Engineer: The target is a DNA-packaging protein from the Terrabacteria group: MLESVKKALRISNNVFDDEVQGLIDAAKMDLEQSGVDPEVINEDDPLIKRAVTVYCKAEFGYDNPDAGRFRDSYESLKNHLSLAGDYHASVE

The starting antibody Fv, numbered sequentially along its heavy (H:) and light (L:) chains, is: VH: EVQLVQSGAEVKKPGSSVKVSCKASGGSLKRSGLSWVRQAPGQGLEWMGVIFPRSGIKNYAQKFQGRVTITADESTSTAYMELSSLRSEDTAVYYCARIFGMSWALASWGQGTLVTVSS VL: NFMLTQPHSVSESPGKTVTISCTRSSGDIGIRRVQWYQQRPGSAPTTVIYEDSKRPSGVPDRFSGSIDSSSNSASLTISGLKTEDEADYYCQSGGFFFTDSVFGGGTKLTVL

The predicted pose of the binder on its target:
Amino acid sequence: MLESVKKALRISNNVFDDEVQGLIDAAKMDLEQSGVDPEVINEDDPLIKRAVTVYCKAEFGYDNPDAGRFRDSYESLKNHLSLAGDYHASVE
Amino acid sequence: EVQLVQSGAEVKKPGSSVKVSCKASGGSLKRSGLSWVRQAPGQGLEWMGVIFPRSGIKNYAQKFQGRVTITADESTSTAYMELSSLRSEDTAVYYCARIFGMSWALASWGQGTLVTVSS
Amino acid sequence: NFMLTQPHSVSESPGKTVTISCTRSSGDIGIRRVQWYQQRPGSAPTTVIYEDSKRPSGVPDRFSGSIDSSSNSASLTISGLKTEDEADYYCQSGGFFFTDSVFGGGTKLTVL
């Protein structure tokens, strides 16, 4: 996941690897705490990747003028994933 | 509701090391991490560092770089903070706290461990 | 590096409203989320606000957080003050790196 997120952020070196990995972990932890099944978060799932990537776009760097738009998109994706049957942590 | 239970108070001499433990009760550290924060008597909170064991993330405040080591043992659900080359100004209450949410806010604070450094 | 500056102390009467400020010395206050912690004497801190304005479960809605970009500050507002609100309050935010953390100097709230 690190390399795909770095590509979306247009990062071609490893100077920010720890920073980007920290953001990935923050997004995953937030999804789990919102009710998303931990087992699907550890997979290369397209919706999980999109949610994590949008979070990283919102929070990476200093002075991001689009941060609010990406934050809103992340919240929308998180709410969808926490309620969707294939992603929901609750077992009846 | 995970509870954090820390090791007991310690009295140390200058130049020695201390290792404070923080055990998660009723949960696991695998999907969460811990920060360490200290508070000298009559002073404010001072962040020391963070560990997220699953990804191996560690970060230390610059002030403690080279003196602090934060580790975790996932099999016992216990994190450790070791501070070396102790000085009298390291006398403080040391807290662990779970990180929470997308900003890694601190929640579920341990009870604190008093470390007294005296000659 | 940056600092978060809080007033040393504030006081107000029960039933009134108090606002505690937290001013960031460099970089925009909005680049990292702001948390607020309450610490009663002899106790560990507890979280009253996270991510600028969100309340953890069990924190009453008379606690609110806000951001003011024009003064580069965050504020904790406590309405309907109770004597149990007498405590030290700390703001916290991150630096250039996401994993860096800095606390404000703390504010002693006295409820008279």
């Amino acid at each position: 996941m690190l390399e795909s997120v770095k590509k979306a952020l247009r990062i071609s070196n490893n100077v920010f690897d720890d920073e980007v990995q920290g953001l990935i972990d923050a997004a995953k932890m937030d999804l789990e705490q919102s009710g998303v099944d931990p087992e699907v978060i550890n997979e290369d799932d397209p919706l999980i990747k999109r949610a994590v990537t949008v979070y990283c776009k919102a929070e990476f760097g200093y002075d991001n003028p689009d941060a609010g738009r990406f934050r809103d998109s992340y919240e929308s994706l998180k709410n969808h994933l926490s309620l969707a049957g294939d992603y929901h942590a609750s077992v009846e | 509701e995970v509870q954090l239970v820390q090791s007991g108070a310690e009295v140390k001499k200058p130049g020695s090391s201390v290792k404070v433990s923080c055990k998660a009760s009723g949960g696991s550290l695998k999907r969460s991490g811990l920060s360490w924060v200290r508070q000298a008597p009559g002073q404010g909170l001072e962040w020391m560092g963070v560990i997220f064991p699953r990804s191996g993330i560690k970060n230390y405040a610059q002030k403690f770089q080279g003196r602090v080591t934060i580790t975790a043992d996932e099999s016992t659900s216990t994190a450790y903070m070791e501070l070396s080359s102790l000085r009298s100004e390291d006398t403080a209450v040391y807290y662990c706290a779970r990180i929470f949410g997308m900003s890694w806010a601190l929640a579920s604070w341990g009870q604190g461990t008093l470390v007294t450094v005296s000659s | 590096n940056f600092m978060l500056t809080q007033p040393h102390s504030v006081s107000e009467s029960p039933g009134k409203t108090v606002t505690i400020s937290c001013t960031r010395s460099s970089g925009d206050i909005g680049i990292r989320r702001v948390q607020w912690y309450q610490q009663r004497p002899g106790s560990a801190p507890t979280t009253v606000i996270y991510e600028d304005s969100k309340r953890p479960s069990g924190v009453p809605d008379r606690f609110s957080g806000s951001i003011d970009s024009s003064s580069n500050s965050a504020s904790l507002t406590i309405s309907g003050l109770k004597t149990e609100d007498e405590a030290d309050y700390y703001c916290q935010s991150g630096g250039f790196f996401f994993t860096d953390s800095v606390f404000g100097g703390g504010t002693k709230l006295t409820v008279l």

Analyst: All structures and outcomes here are computed predictions, not experimental measurements.

Engineer: The first round makes R to K at position H:31, M to F at H:102 and R to K at L:32. H:R31 touches target E32 and P38, H:M102 lies against target D30, Y55 and Y74, and L:R32 hydrogen-bonds to target E59's backbone. Is the effect enhancing, neutral or detrimental?

Analyst: Detrimental, by prediction, so the start remains the parent sequence. No reliable pose emerges to show which mutation is responsible.

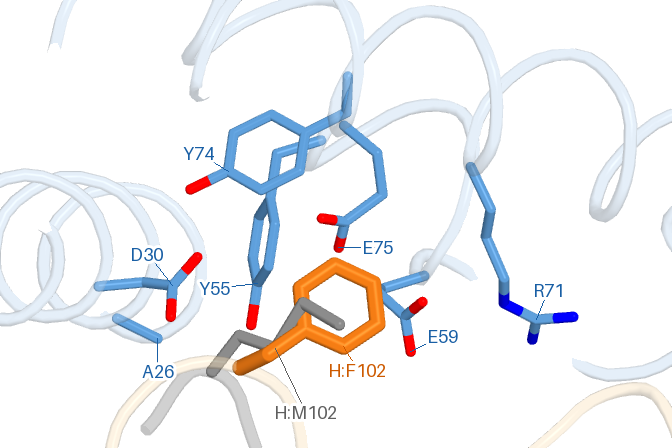
M to F at H:102, with the old side chain gray, the new orange, and target residues including D30, Y55 and Y74 blue. Dashes in these pictures mark polar contacts in a single prediction; a bond that most other predictions lack is treated as absent in the text.

Engineer: Next come F to L at position L:98 and T to S at L:99. L:F98 contacts target E19, G22, L23 and A26; L:T99 has no stable contact. Does this improve or spoil binding?

Analyst: It improves predicted binding, and both mutations are kept. The leucine holds no steady contact, and the serine grazes target Y62, which L:I31 and L:F96 release. The heavy chain may be seated better: H:F52 gains target A26, H:M102 gains target E75, and H:W104 hydrogen-bonds to target Y55.

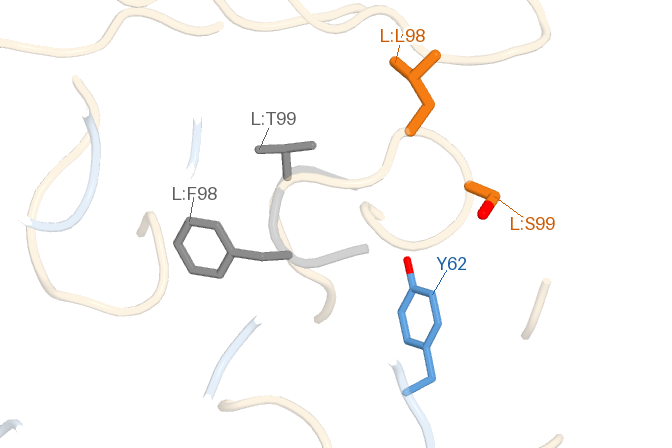
F to L at L:98 and T to S at L:99, with target Y62.

Engineer: L:K54 forms a salt bridge with target E75. With K to G at position L:54, would the binder lose grip?

Analyst: Yes, its predicted grip loosens, so lysine stays. The pose is uncertain, but glycine cannot pair with a carboxylate, which likely explains the loss.

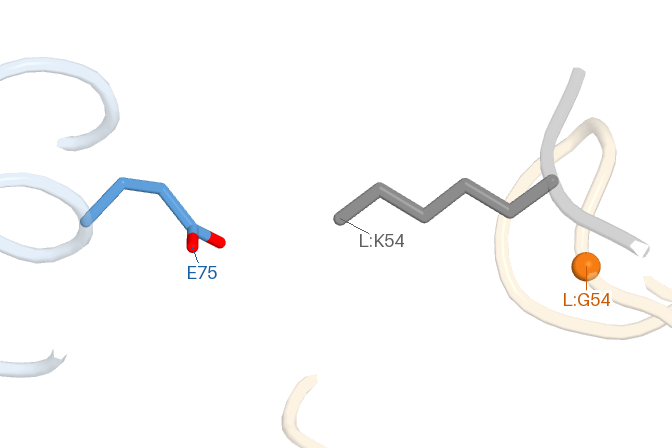
K to G at L:54, with target E75.

Engineer: Would I regret ordering I to L at position H:57 with D to N at L:100? H:I57 rests on target D18, Q21 and G22; L:D100 has no regular partner on the target.

Analyst: Probably; predicted binding gets much worse, and both are dropped. These look like mild swaps, and without a dependable pose the loss is unexplained.

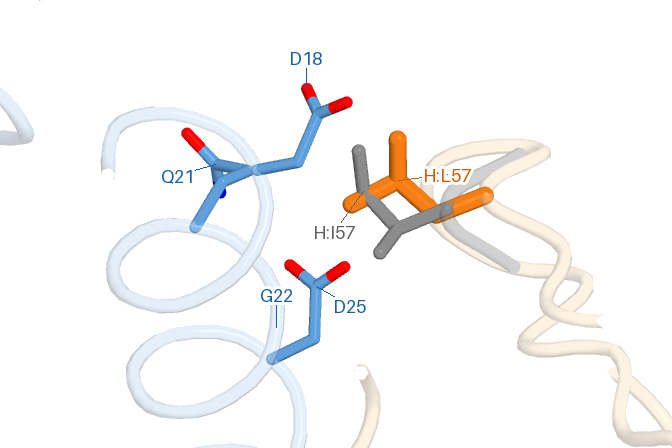
I to L at H:57, with target D18, Q21 and G22.

Engineer: Take S to N at position H:32, R to Y at L:32 and D to S at L:100. H:S32 brushes target M29, L:R32 salt-bridges target E59 and contacts G61 and Y62, and L:D100 is unengaged. Is this a stronger binder?

Analyst: No, it is predicted to be far weaker, and the parent sequence stands. Its placement is unresolved, though removing a positive charge beside target E59 may contribute.

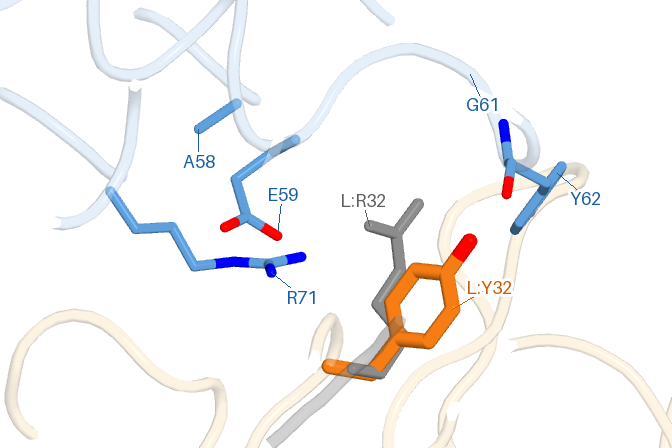
R to Y at L:32, with target E59, G61 and Y62.

Engineer: Assume R to K at position H:31 and D to N at L:100 are combined. Only the arginine contacts the target, pairing with E32 and leaning on P38. Is binding predicted to drop?

Analyst: Yes, steeply, so neither is kept. There is no trustworthy pose. Lysine keeps the charge but lacks arginine's flat guanidinium group; equally, L:D100 might matter indirectly, since each variant replacing it has fared badly.

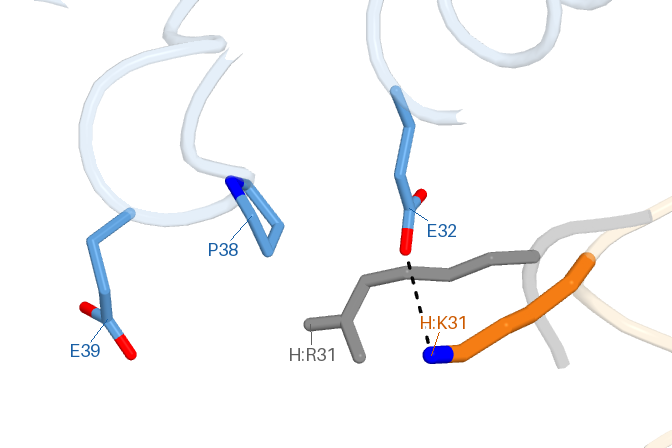
R to K at H:31, with target E32 and P38.

Engineer: Classify I to R at position L:31, K to Y at L:54 and F to Y at L:97. On the target, L:I31's backbone bonds to R71, L:K54 pairs with E75, and L:F97 lies against E19.

Analyst: Strongly detrimental in the prediction; all are discarded. No clear arrangement emerges, but losing the lysine's salt bridge and adding positive charge near target R71 are plausible costs.

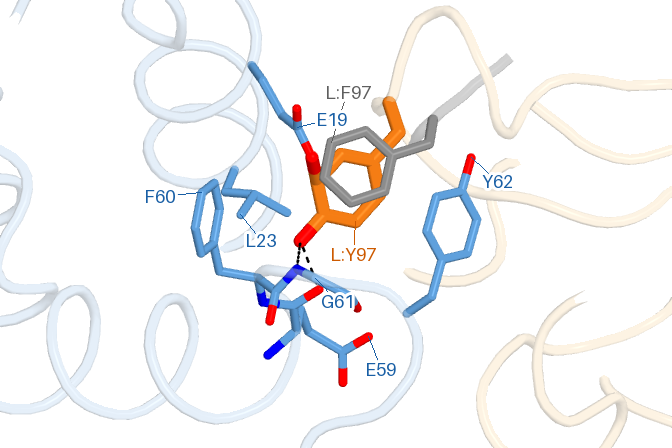
F to Y at L:97, with target E19, L23 and Y62.

Engineer: Do I to V at position H:57 and F to M at L:96 help or spoil binding? H:I57 covers target D18, Q21 and G22, and L:F96 now sits on target E19 and G22.

Analyst: They help, as modelled, and join the parent sequence. Valine retains target D18 and Q21, while methionine meets target Y62. A smaller beta-branched residue may suit that helix, or a flexible one the loop; their effects cannot be separated.

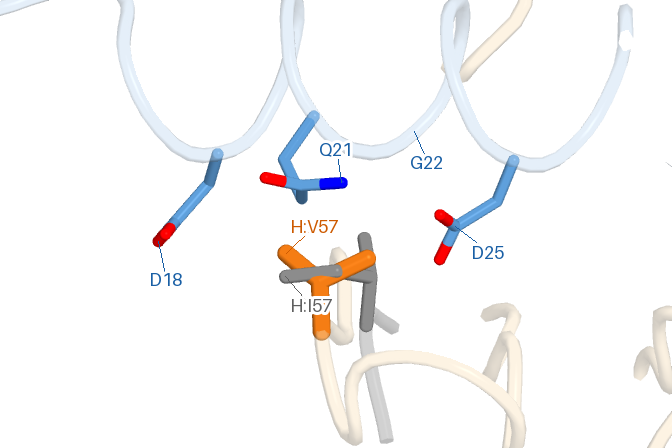
I to V at H:57, with target D18, Q21 and G22.

Engineer: Would the grip loosen with R to N at position H:31 and M back to F at L:96? H:R31 lies along target E32 and P38, and L:M96 against target Y62.

Analyst: Yes, the predicted grip loosens greatly, so neither stays. Asparagine hydrogen-bonds to target E32 but misses P38, and phenylalanine contacts target G61 and Y62. H:R54 also loses target D25, K28 and its salt bridge to E32, which may account for much of the damage.

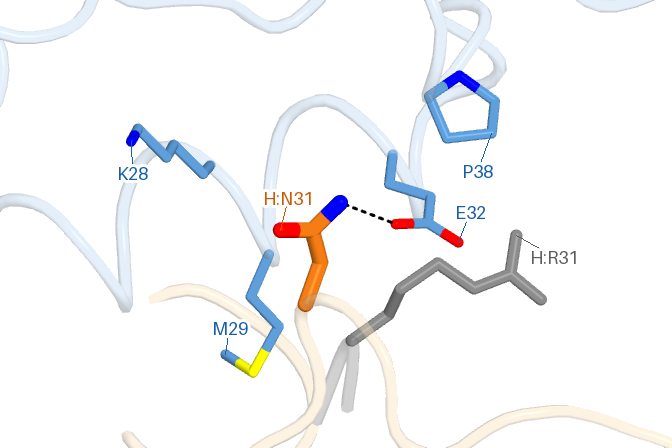
R to N at H:31, with target E32 and P38.

Engineer: Would I regret S to T at position H:32 with F to E at H:52? H:S32 skims target M29, and H:F52 covers target G22, D25 and A26.

Analyst: Probably; computed binding is far worse, and the parent sequence is unchanged. The pose is unreliable, but replacing an aromatic ring with a carboxylate beside target D25 could trade packing for repulsion.

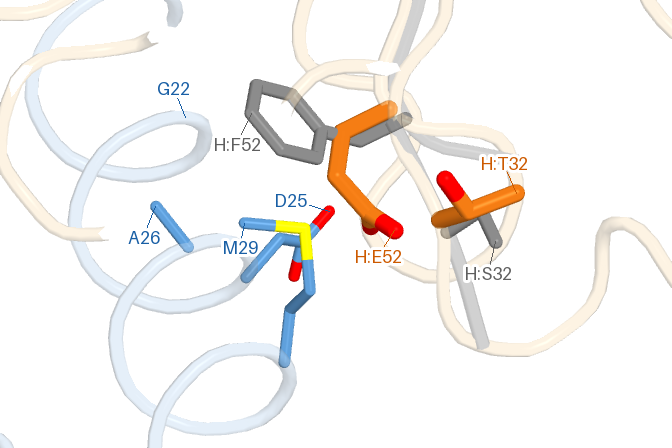
F to E at H:52 and S to T at H:32, with target G22, D25, A26 and M29.

Engineer: L:G94 makes no lasting target contact. Does G to S at position L:94 give a stronger binder?

Analyst: Yes, stronger by prediction, and it is carried forward. Serine only grazes target Y62, but L:D28 gains a backbone hydrogen bond to that tyrosine. Being less flexible than glycine, serine may steady the light-chain loops.

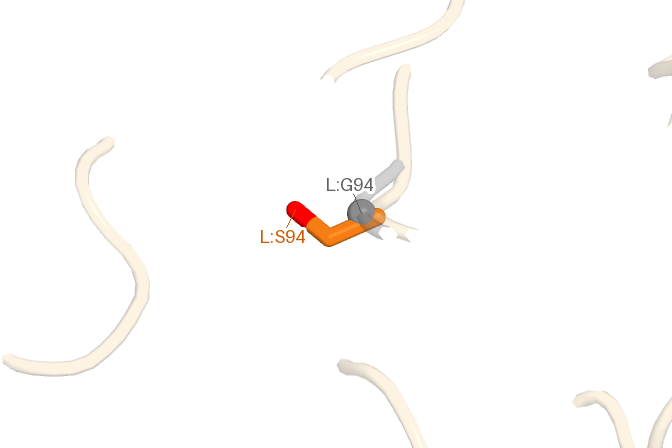
G to S at L:94, with no target residue near enough to draw.

Engineer: Assume V to L at position H:57 and G to P at H:101. H:V57 touches target D18 and Q21, and H:G101's backbone bonds to target Q33. Does predicted binding drop?

Analyst: Yes, it is predicted to drop sharply, and the pair is rejected. Leucine keeps valine's partners, while proline meets target A26, M29, D30 and Q33 and bonds through its backbone to target Y55. Although H:F52 gains target M29, H:I99 loses it, and H:R54 and H:S55 give up contacts with target D25. Disturbance of their loop may outweigh the gains.

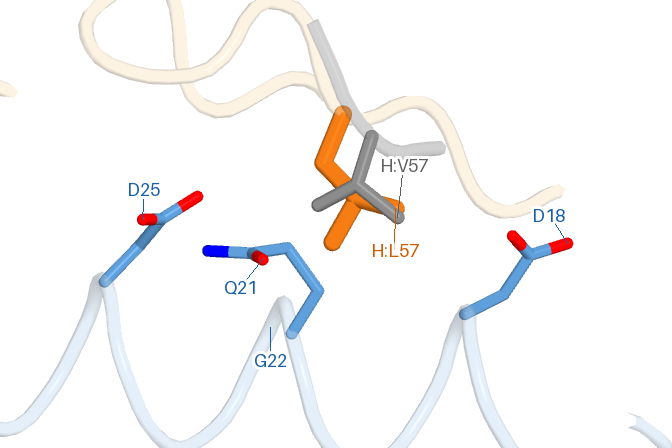
V to L at H:57, with target D18, Q21 and D25.

Engineer: How would you classify R to Q at position H:54 with S to Y at H:55? H:R54 spans target D25 and K28 and salt-bridges E32; H:S55 touches target Q21 and hydrogen-bonds to D25.

Analyst: Highly detrimental to predicted affinity, so both are set aside. No convincing pose is available. Glutamine gives up the charge, and tyrosine is probably too bulky for serine's place against the helix.

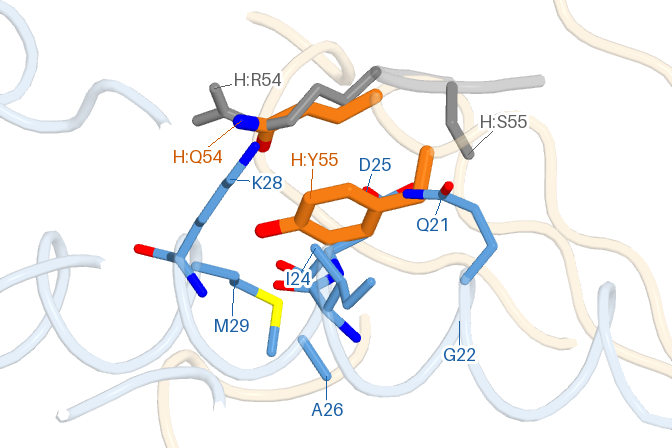
S to Y at H:55 and R to Q at H:54, with target Q21, D25 and K28.

Engineer: Do G to H at position H:101 and R to Y at L:33 improve or spoil things? H:G101 bonds to target Q33, and L:R33 pairs with target E75 while lying near the like-charged R71.

Analyst: They badly spoil predicted binding, and neither is retained. With the geometry uncertain, crowding by histidine and the lost salt bridge are only candidate causes.

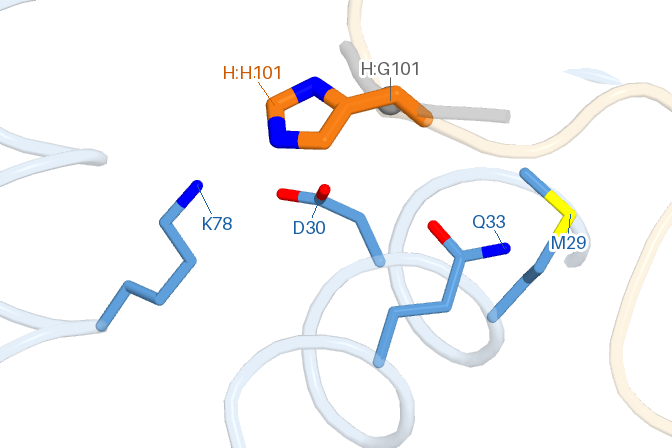
G to H at H:101, with target M29, D30 and Q33.

Engineer: Would V to H at position H:57, G to E at L:30 and I to D at L:31 cost grip? On the target, H:V57 contacts D18 and Q21, L:G30 brushes R71, and L:I31 contacts Y62 and R71.

Analyst: Yes, the modelled grip is much looser; the parent sequence stays. Histidine adds a bond to target D18's backbone, but H:R54 and H:S55 lose packing. Glutamate finds no partner, and aspartate lands near target D63. Both a displaced loop and charge repulsion are plausible.

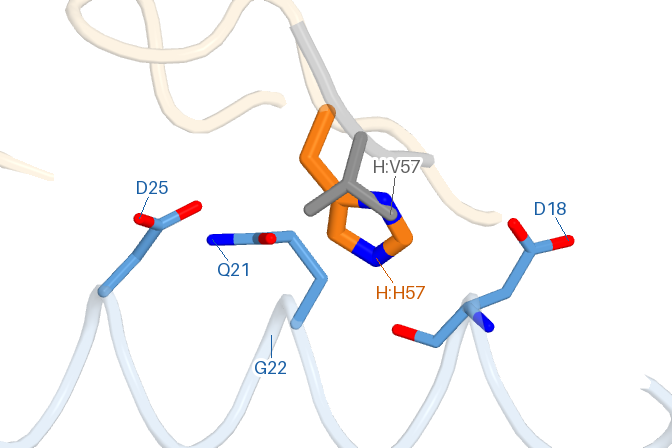
V to H at H:57, with target D18, Q21 and D25.

Engineer: Would I regret G to I at position H:33, G to P at H:101 and A to G at H:105? H:G33 just reaches target M29, H:G101 bonds to target Q33, and H:A105 has no persistent contact.

Analyst: No, predicted binding improves, and all are adopted. Isoleucine and proline both settle against target A26 and M29. Proline also reaches target D30 and takes over H:M102's backbone bond to target Y55, while H:G105 stays unengaged. Target R71 gains a bond to H:M102's backbone and a salt bridge with L:E51. Fuller nonpolar packing likely helps, although H:F52 and H:I99 cede some contact. Proline also appears in an earlier losing round, so the accompanying mutations seem to matter.

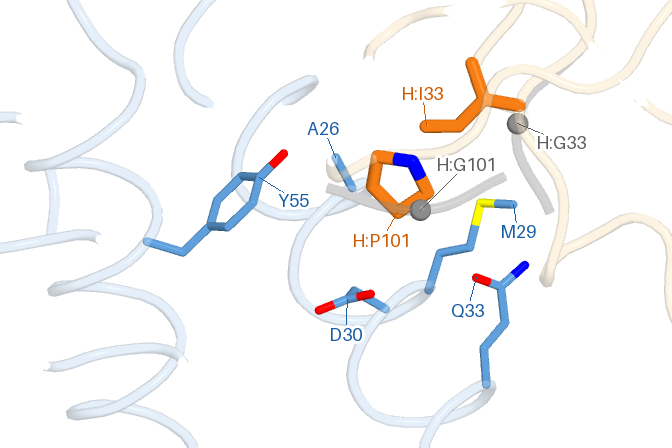
G to P at H:101 and G to I at H:33, with target A26, M29, D30 and Y55.

Engineer: Is the binder stronger with R to Y at position H:54, D to V at L:28 and M to K at L:96? H:R54 contacts target D25, K28 and E32; the other two contact target Y62.

Analyst: No, it is predicted to be weaker, and none is kept. Tyrosine adds target M29 but offers E32 only a hydrogen bond. Valine preserves the backbone bond to target Y62, while lysine disengages. The lost salt bridge and methionine packing may outweigh new contacts from H:P53 and H:W104.

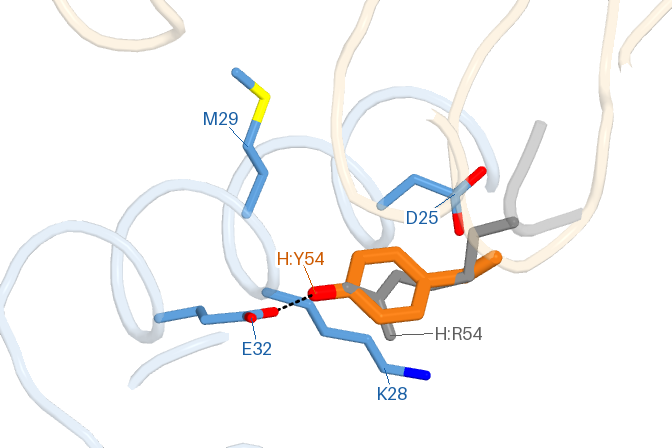
R to Y at H:54, with target D25, K28, M29 and E32.

Engineer: Assume R to L at position H:31 and S to N at H:55. H:R31 salt-bridges target E32 and touches P38; H:S55 touches target Q21 and bonds to D25 through side chain and backbone. Is a drop predicted?

Analyst: Yes, a large drop is predicted, so both are rejected. Leucine merely rests on target E32, asparagine lacks the backbone bond, and H:F52, H:R54 and H:V57 each lose packing. The loop probably sits less snugly on the helix.

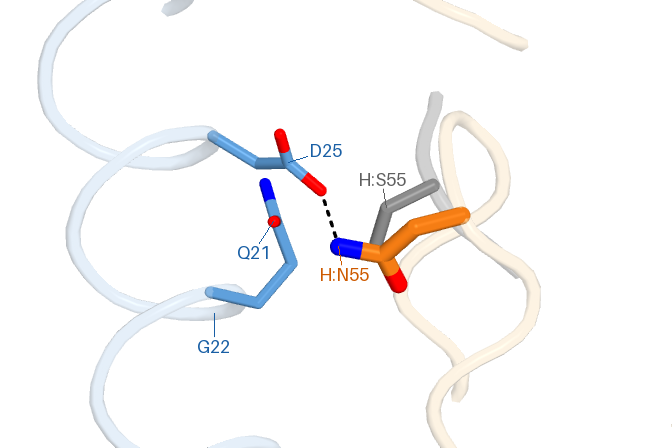
S to N at H:55, with target Q21, G22 and D25.

Engineer: Which design is best overall?

Analyst: The one carrying H:I33, H:V57, H:P101, H:G105, L:S94, L:M96, L:L98 and L:S99. Its interface is confidently modelled, and its predicted binding is far better than the start's: VH: EVQLVQSGAEVKKPGSSVKVSCKASGGSLKRSILSWVRQAPGQGLEWMGVIFPRSGVKNYAQKFQGRVTITADESTSTAYMELSSLRSEDTAVYYCARIFPMSWGLASWGQGTLVTVSS VL: NFMLTQPHSVSESPGKTVTISCTRSSGDIGIRRVQWYQQRPGSAPTTVIYEDSKRPSGVPDRFSGSIDSSSNSASLTISGLKTEDEADYYCQSSGMFLSDSVFGGGTKLTVL

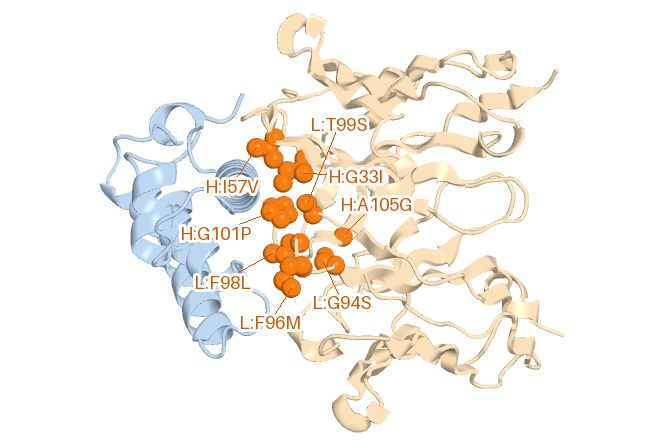
The final complex, with the target pale blue, the binder pale orange and side chains that differ from the start as orange spheres.

Engineer: What does this target want from a binder?

Analyst: The predictions favor nonpolar packing bordered by positive charges. H:F52, H:I33, H:P101 and H:W104 cover the target helix from G22 to D30, while H:M102 reaches target Y55 and Y74. Around them, the favored residues are arginines at H:31 and H:54 for target E32, a small hydrogen-bonding serine at H:55 for target D25, and a compact beta-branched residue at H:57.

On the light chain, they favor serine at L:94, packing on target Y62 from L:I31, L:R32 and L:M96, and basic residues at L:33 and L:54, near target E59 and E75. They disfavor removing those charges, placing acids beside target D25 or D63, putting leucine or histidine at H:57, and replacing L:D100. Only L:54 and L:94 are tested alone, so the other preferences are inferences from combined mutations and modelled contacts.